The target is the bacterial phosphocarrier protein HPr: MYEKTTKIINPTGLHARPASDFVKAAGKYKSEITVSNLESGVSCSAKSIIMILTLGLANGNRVKISAEGEDERKAVEGLVALIDSGIGE

The starting antibody Fv, with its heavy chain (HC) and light chain (LC) each numbered sequentially, is: VH: EVQLVQSGAEVKKPGASVKVSCKASGYFSDDLEIHWVRQAPGQGLEWIGGILLFGGLPFYRRKFQGRVTMTADTSTSTVYMELSSLRSEDTAVYYCAREDLKEIYYLDYWGQGTLVTVSS VL: DVQVTQSPSSLSASVGDRVTITCRSSQSIEYIIGFDPVSWYLHKPGKAPQLLIYEASKRASGVPDRFSGSGSGTDFTLTISSLQPEDFATYYCQQEYLSVDTFGQGTKVEIK

The predicted pose of the binder on its target:
Amino acid sequence: MYEKTTKIINPTGLHARPASDFVKAAGKYKSEITVSNLESGVSCSAKSIIMILTLGLANGNRVKISAEGEDERKAVEGLVALIDSGIGE
Amino acid sequence: EVQLVQSGAEVKKPGASVKVSCKASGYFSDDLEIHWVRQAPGQGLEWIGGILLFGGLPFYRRKFQGRVTMTADTSTSTVYMELSSLRSEDTAVYYCAREDLKEIYYLDYWGQGTLVTVSS
Amino acid sequence: DVQVTQSPSSLSASVGDRVTITCRSSQSIEYIIGFDPVSWYLHKPGKAPQLLIYEASKRASGVPDRFSGSGSGTDFTLTISSLQPEDFATYYCQQEYLSVDTFGQGTKVEIK
């Protein structure tokens, strides 16, 4: 298992299209990937758009990306980099 | 099987609005996006925007921000695009197209297109 | 916004010809998300566009193997290995870059 923490920088949070882009990227990895909102303590699969949107990741929230599988490090590093890029915002 | 069926052709005057519908048959779920793309005569394809069905959350190309509204009615499996303040340059065939976030096919199913003509 | 430019704008070819169309985007996100979000569409007058290639190189279901895509980063190519009568159409590349979909201007493939 591999995991890293980062922060949501999107002004309106991980909302609508940024969330859609995140979920698409997560789907390319074979690992099981969990996203944890460290402010609320709630976690969900990174590969479900419905669960990600209901997680309520707001601007400034700390988020943990955890992965278990053959590409776990690549998955976590890639998704953290995507979050840090602002996902087109 | 997936089909997207659009409303019929429209003729409008400059300054009016048009609302085009796109009804999905077959698979229709919250993990879909419906996108709108148009083609003016002699021009290429132009992306207008889309809507995520979960929560009815639209996103628009900047050029159309302020003139376009996209909505979804899940009870009838229908998405709408309304374009206001029409100009002659808005004359085009308007297509809806599906993106399934689970399958990661970009725009895999398209509606038949709706001709919107703006003339005085 | 990402800008997507196709080359050539049009070409004339005969049945059996090998056809190559290029697409260049102003930005790449592959180094972040692990794939190139580039697709190719075929469009004939009076018909809806048809997806041919997604993720730069993967053929969509039901698409003949004479269609292939290649490239990475900012430079992408659609190749038709042996042009058939039904392939005379306009071809569009599209890049979905982080919340924005952008189509190239199109390449019209005409019968010589």
């Amino acid at each position: 298992m591999y995991e890293k923490t980062t922060k949501i920088i999107n002004p309106t949070g991980l909302h609508a299209r940024p969330a859609s882009d995140f979920v698409k990227a997560a789907g390319k990895y074979k690992s099981e990937i969990t996203v944890s909102n460290l402010e609320s303590g709630v976690s969900c699969s990174a590969k479900s758009i419905i669960m990600i949107l209901t997680l309520g990741l707001a601007n400034g929230n700390r988020v943990k990306i955890s992965a278990e599988g053959e590409d776990e490090r690549k998955a976590v590093e890639g998704l953290v980099a995507l979050i840090d890029s602002g996902i087109g915002e | 099987e997936v089909q997207l069926v659009q409303s019929g052709a429209e003729v409008k005057k400059p300054g009016a609005s048009v609302k085009v519908s796109c009804k999905a048959s077959g698979y229709f779920s919250d993990d879909l996006e419906i996108h709108w793309v148009r083609q003016a005569p002699g021009q290429g394809l132009e992306w207008i925007g889309g809507i995520l069905l979960f929560g009815g959350l639209p996103f628009y190309r900047r050029k159309f921000q302020g003139r376009v509204t996209m909505t979804a009615d899940t009870s009838t499996s229908t998405v709408y695009m309304e374009l206001s303040s029409l100009r002659s340059e808005d004359t085009a065939v308007y297509y809806c197209a599906r993106e399934d976030l689970k399958e990661i096919y970009y725009l895999d199913y398209w509606g038949q297109g709706t001709l919107v003509t703006v003339s005085s | 916004d990402v800008q997507v430019t196709q080359s050539p704008s049009s070409l004339s070819a005969s049945v059996g010809d090998r056809v190559t169309i290029t697409c260049r985007s102003s930005q790449s996100i592959e180094y972040i998300i692990g794939f190139d979000p580039v697709s190719w569409y075929l469009h004939k007058p009076g018909k809806a566009p048809q997806l041919l290639i997604y993720e730069a190189s993967k053929r969509a279901s039901g698409v003949p193997d004479r269609f292939s895509g290649s490239g990475s980063g900012t430079d992408f190519t659609l190749t038709i290995s042996s042009l058939q009568p039904e392939d005379f159409a306009t071809y569009y590349c599209q890049q979905e870059y982080l919340s924005v979909d952008t189509f190239g201007q199109g390449t019209k493939v005409e019968i010589k």

Every structure and binding outcome described here comes from computational prediction, not from measurement.

Q: In round 1, what does HC L101I do in CDR-H3?

A: Predicted affinity is about the same, and the starting design remains the template, the best design so far on which each mutation is made. Isoleucine rests against target Lys24 and Ile49 just as leucine does. Elsewhere, LC Tyr97 gains contact with target Asp21, while HC Glu33 loses its salt bridge to target Arg17.

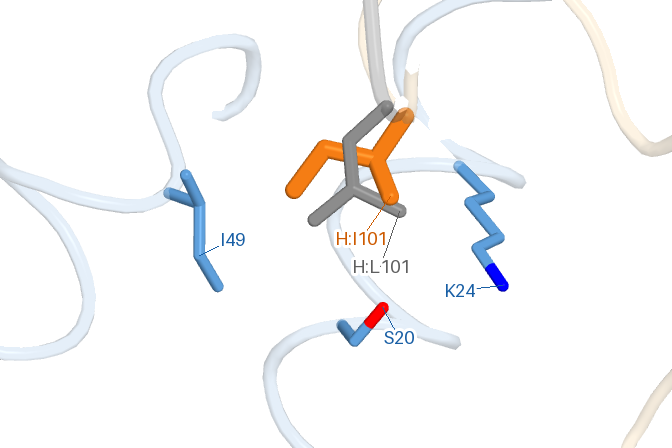
HC L101I is shown with the old side chain in gray, the new one in orange, and target Ser20, Lys24 and Ile49 in blue. The close-ups each come from a single predicted structure, whose polar contacts are dashed; the description keeps to bonds found in a majority of the models.

Q: How does HC F54Y, in CDR-H2, fare in round 2?

A: It is level with the template by the score and is not kept. Both rings lie against target Ile50 and Leu53, so the added hydroxyl seems to matter little to this hydrophobic patch.

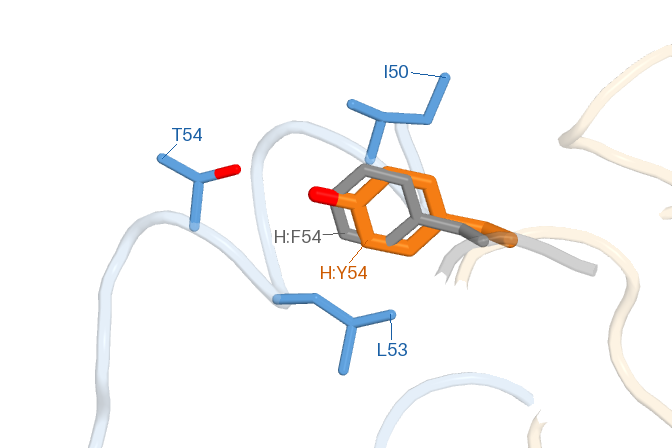
HC F54Y is shown beside target Ile50, Leu53 and Thr54.

Q: What follows from LC I32T, in CDR-L1, in round 3?

A: Predicted binding is essentially unchanged, and the template stays. Isoleucine contacts target Ala81 and Leu82, whereas the smaller, polar threonine only grazes target Tyr29. LC Ile33 also loses target Leu82, suggesting that these hydrophobic contacts are dispensable in this template.

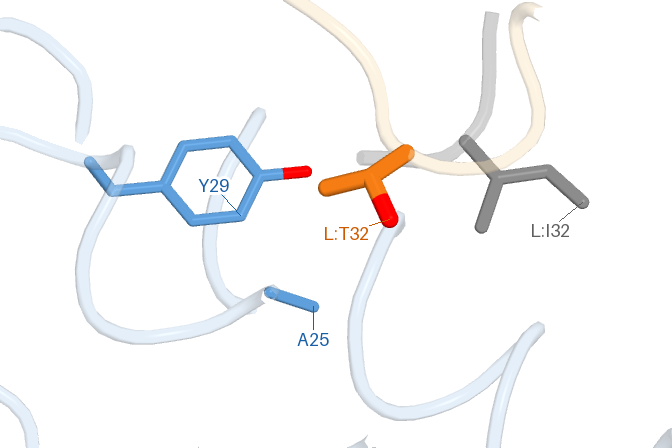
LC I32T is shown near target Ala25 and Tyr29, with the old binder laid onto the new pose.

Q: And LC I32L, in round 4?

A: This is a comparable predicted binder, so LC Ile32 is retained. Leucine keeps the contact with target Ala81 but loses Leu82, another sign of a tolerant position.

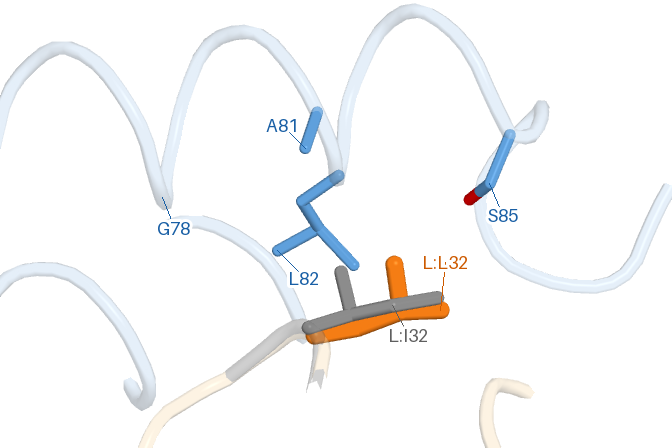
LC I32L is shown with target Gly78, Ala81, Leu82 and Ser85.

Q: What does round 5 show for HC F54R?

A: The mutation is predicted to impair binding and is dropped. Phenylalanine covers target Ile50 and Leu53, but the arginine variant cannot be placed reliably, so its contacts are unknown. Since tyrosine is tolerated, the patch probably prefers an aromatic ring to a charged group.

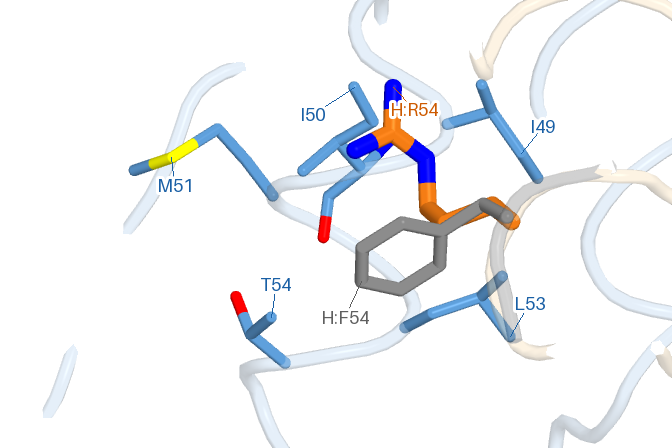
HC F54R is laid onto the earlier design's pose, near target Ile49, Ile50 and Leu53.

Q: Round 6 reverses a charge in CDR-L2 with LC E55K. What happens?

A: Predicted affinity is lower, and the template stands. The glutamate lies against target Lys28 and forms a salt bridge with it. The variant has no dependable modelled pose, but repulsion between two lysines is a plausible cause.

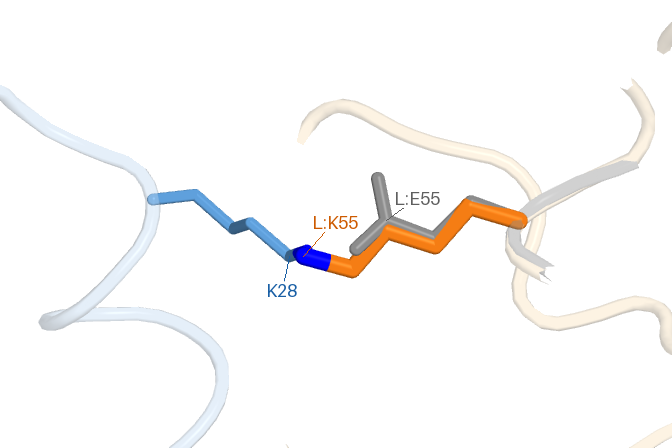
LC E55K is laid onto the earlier design's pose, beside target Lys28.

Q: What is the effect of HC E99P, in CDR-H3, in round 7?

A: The variant is a far poorer predicted binder and is set aside. Proline cannot make the glutamate's salt bridge to target Lys24, and its rigid backbone may also distort the loop. The variant's placement is uncertain, and these two explanations cannot be separated.

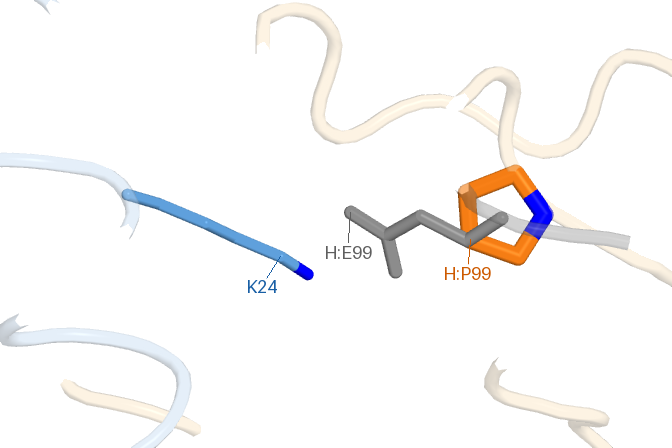
HC E99P is shown with target Lys24.

Q: How does LC E55S compare in round 8?

A: It roughly ties with the template by the score and is not adopted. Serine replaces the salt bridge to target Lys28 with a hydrogen bond. Together with round 6, this suggests that avoiding a positive charge here matters more than having a negative one.

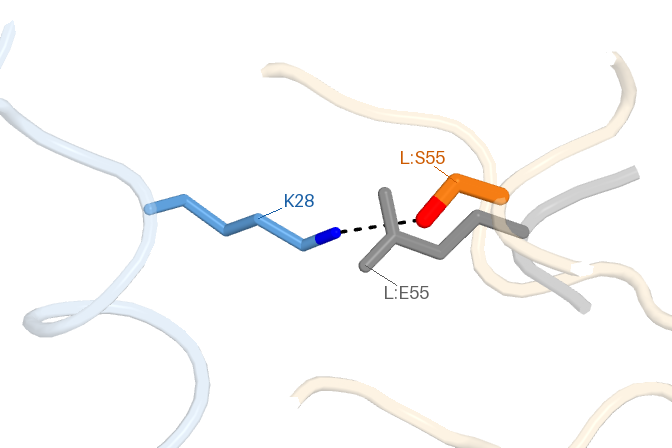
LC E55S is shown with target Lys28.

Q: What comes of HC I104G, in CDR-H3, in round 9?

A: Predicted affinity is far higher, and this variant becomes the template. Isoleucine leans on target Lys28, while glycine only brushes Lys24 and Lys28. Its neighbors now engage, however: HC Glu103 gains a backbone hydrogen bond with target Lys28, and HC Tyr105 bonds to the backbone of target Ala25. Removing a bulky, branched side chain probably lets the loop settle against this helix, outweighing some lost packing at LC Ile32 and Ile33.

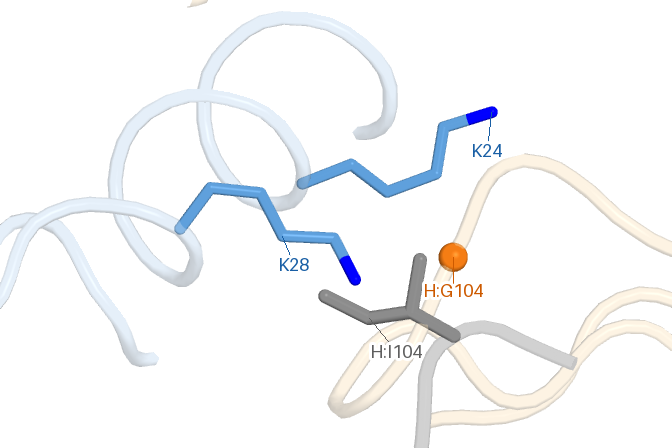
HC I104G is shown with target Lys24 and Lys28.

Q: In round 10, what does HC D31I do in CDR-H1?

A: It is predicted to impair binding greatly, so the aspartate stays. Aspartate scarcely reaches target Ile49, whereas isoleucine packs against it. That looks like a favorable hydrophobic pairing, and the contacts do not explain the loss.

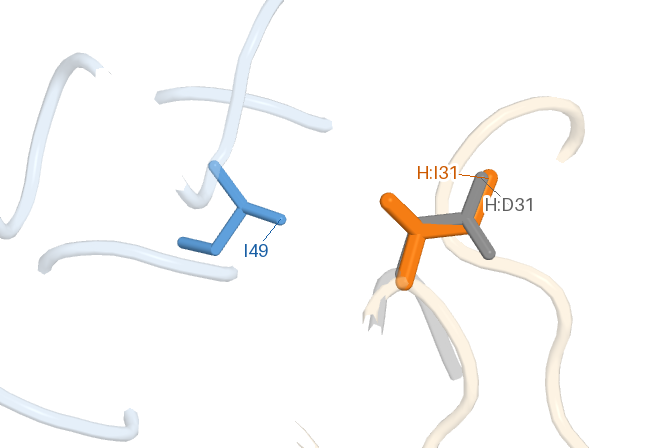
HC D31I is shown with target Ile49.

Q: What about HC F59Q, in CDR-H2, in round 11?

A: Predicted affinity hardly moves, and the template is unchanged. Glutamine lies along target Arg17 as phenylalanine does, so the ring appears unnecessary. Other contacts are traded, with HC Phe54 picking up target Ile49 as HC Leu52 lets go of it.

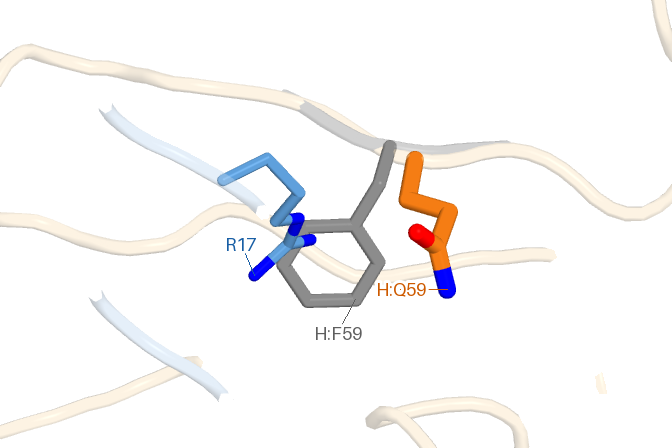
HC F59Q is shown beside target Arg17, with the old binder laid onto the new pose.

Q: Round 12 puts LC E96H into CDR-L3. What is the result?

A: It gives a better predicted binder, which becomes the template. Glutamate forms salt bridges with target Arg17 and Lys24, but also sits near the negative charge of target Asp21. Histidine gives up those bridges to hydrogen-bond with Asp21 and rest against it. Replacing a repulsion with a compatible contact probably helps, as may the restored packing of LC Ile32 on target Ala81 and LC Ile33 on target Leu82.

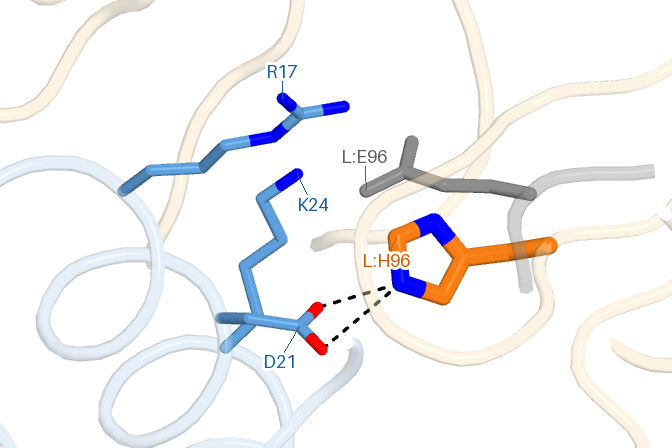
LC E96H is shown with target Arg17, Asp21 and Lys24.

Q: How does HC Y105E, in CDR-H3, fare in round 13?

A: It is far inferior by the score and is discarded. Tyrosine spreads over target Lys24, Ala25 and Lys28 and hydrogen-bonds to the Ala25 backbone. Glutamate keeps only the contact with Lys24, and LC His96 also stops packing against target Asp21. Even beside two lysines, a negative charge apparently cannot replace the ring's broad surface and the hydroxyl's reach.

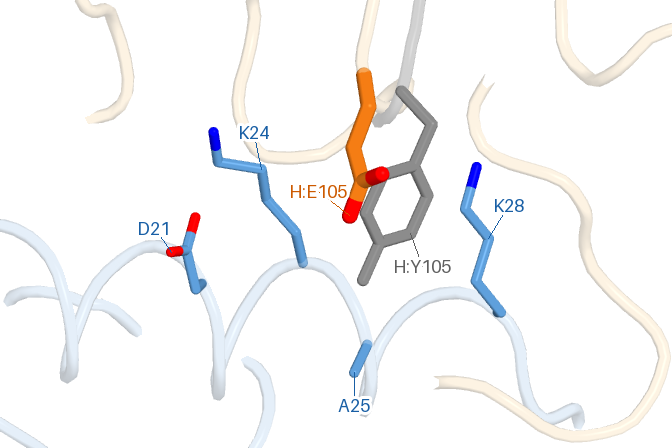
HC Y105E is shown with target Asp21, Lys24, Ala25 and Lys28.

Q: What does HC L101I do on the current template, in round 14?

A: It is predicted to improve binding and is carried forward. Isoleucine keeps leucine's contacts with target Lys24 and Ile49 and adds Val23, while HC Tyr105 gains a hydrogen bond to the backbone of target Asp21. The same mutation is neutral in round 1, so HC I104G, LC E96H or both may position the loop to suit isoleucine's shape.

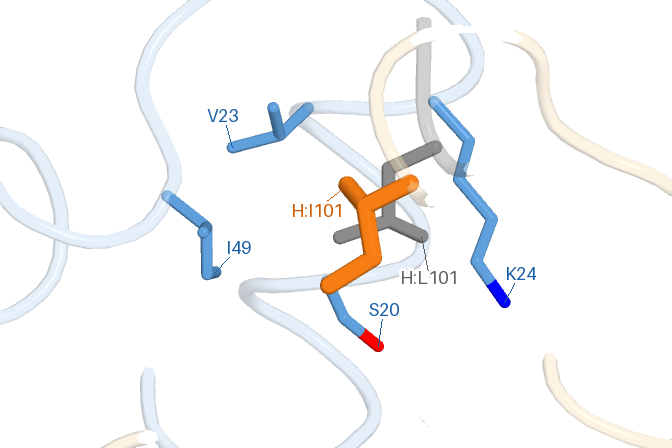
HC L101I is shown with target Ser20, Val23, Lys24 and Ile49.

Q: What does round 15 show for LC I33L, in CDR-L1?

A: Predicted affinity is lower, so isoleucine stays. Leucine preserves the backbone hydrogen bond with target Tyr29 but loses contact with target Leu82. LC Gly34 also loses its backbone hydrogen bond with target Lys74, and LC Phe35 comes away from target Ala25 and Tyr29. Isoleucine's branching near the backbone may help hold this stretch of loop in place.

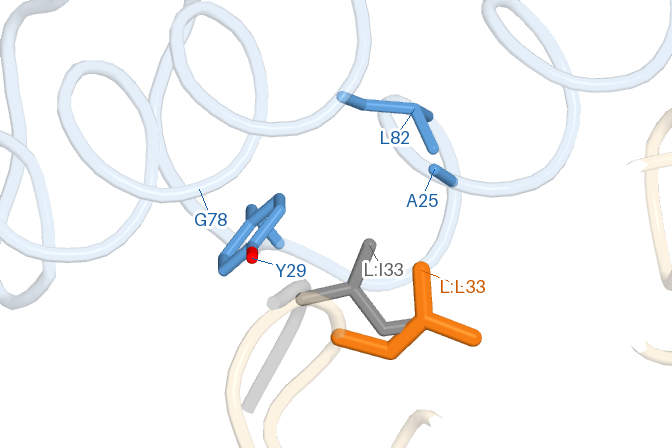
LC I33L is shown with target Ala25, Tyr29, Gly78 and Leu82.

Q: How does LC E55S behave on the current template, in round 16?

A: It is an equivalent predicted binder, and the glutamate is kept. This time serine only skims target Lys28, with no hydrogen bond to replace the salt bridge, which suggests that the bridge contributes little overall.

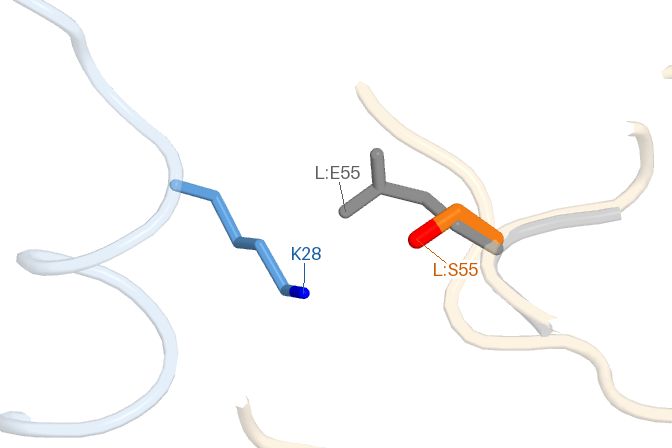
LC E55S is shown next to target Lys28.

The best design overall carries HC L101I/I104G and LC E96H. It is a far better predicted binder than the start, and its interface is modelled with confidence.

Its sequence is: VH: EVQLVQSGAEVKKPGASVKVSCKASGYFSDDLEIHWVRQAPGQGLEWIGGILLFGGLPFYRRKFQGRVTMTADTSTSTVYMELSSLRSEDTAVYYCAREDIKEGYYLDYWGQGTLVTVSS VL: DVQVTQSPSSLSASVGDRVTITCRSSQSIEYIIGFDPVSWYLHKPGKAPQLLIYEASKRASGVPDRFSGSGSGTDFTLTISSLQPEDFATYYCQQHYLSVDTFGQGTKVEIK

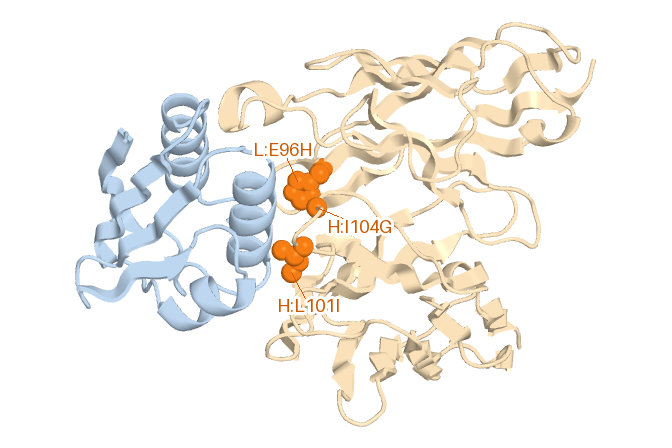
The whole final complex is shown with the target in pale blue, the binder in pale orange, and the side chains that differ from the start as orange spheres.

Against HPr, the predictions favor a close fit to the target helix that carries Arg17, Asp21, Lys24 and Lys28. CDR-H3 supplies much of it, with HC Glu99 pairing with target Lys24, a branched hydrophobic HC Ile101 reaching target Val23 and Ile49, a minimal HC Gly104, and an aromatic HC Tyr105 that covers the helix and bonds to its backbone. Opposite target Asp21, the hydrogen-bonding LC His96 is preferred to glutamate. HC Glu33 and LC Asp101 form modelled salt bridges with target Arg17, though no mutation tests them.

Around this core, the predictions favor an aromatic ring at HC 54 against target Ile50 and Leu53, isoleucine at LC 33, and aspartate over isoleucine at HC 31. LC 32 and HC 59 tolerate the substitutions tried, and LC 55 accepts glutamate or serine. The predictions argue against a positive charge at HC 54 or LC 55, proline at HC 99, isoleucine's bulk at HC 104, and glutamate in place of the ring at HC 105.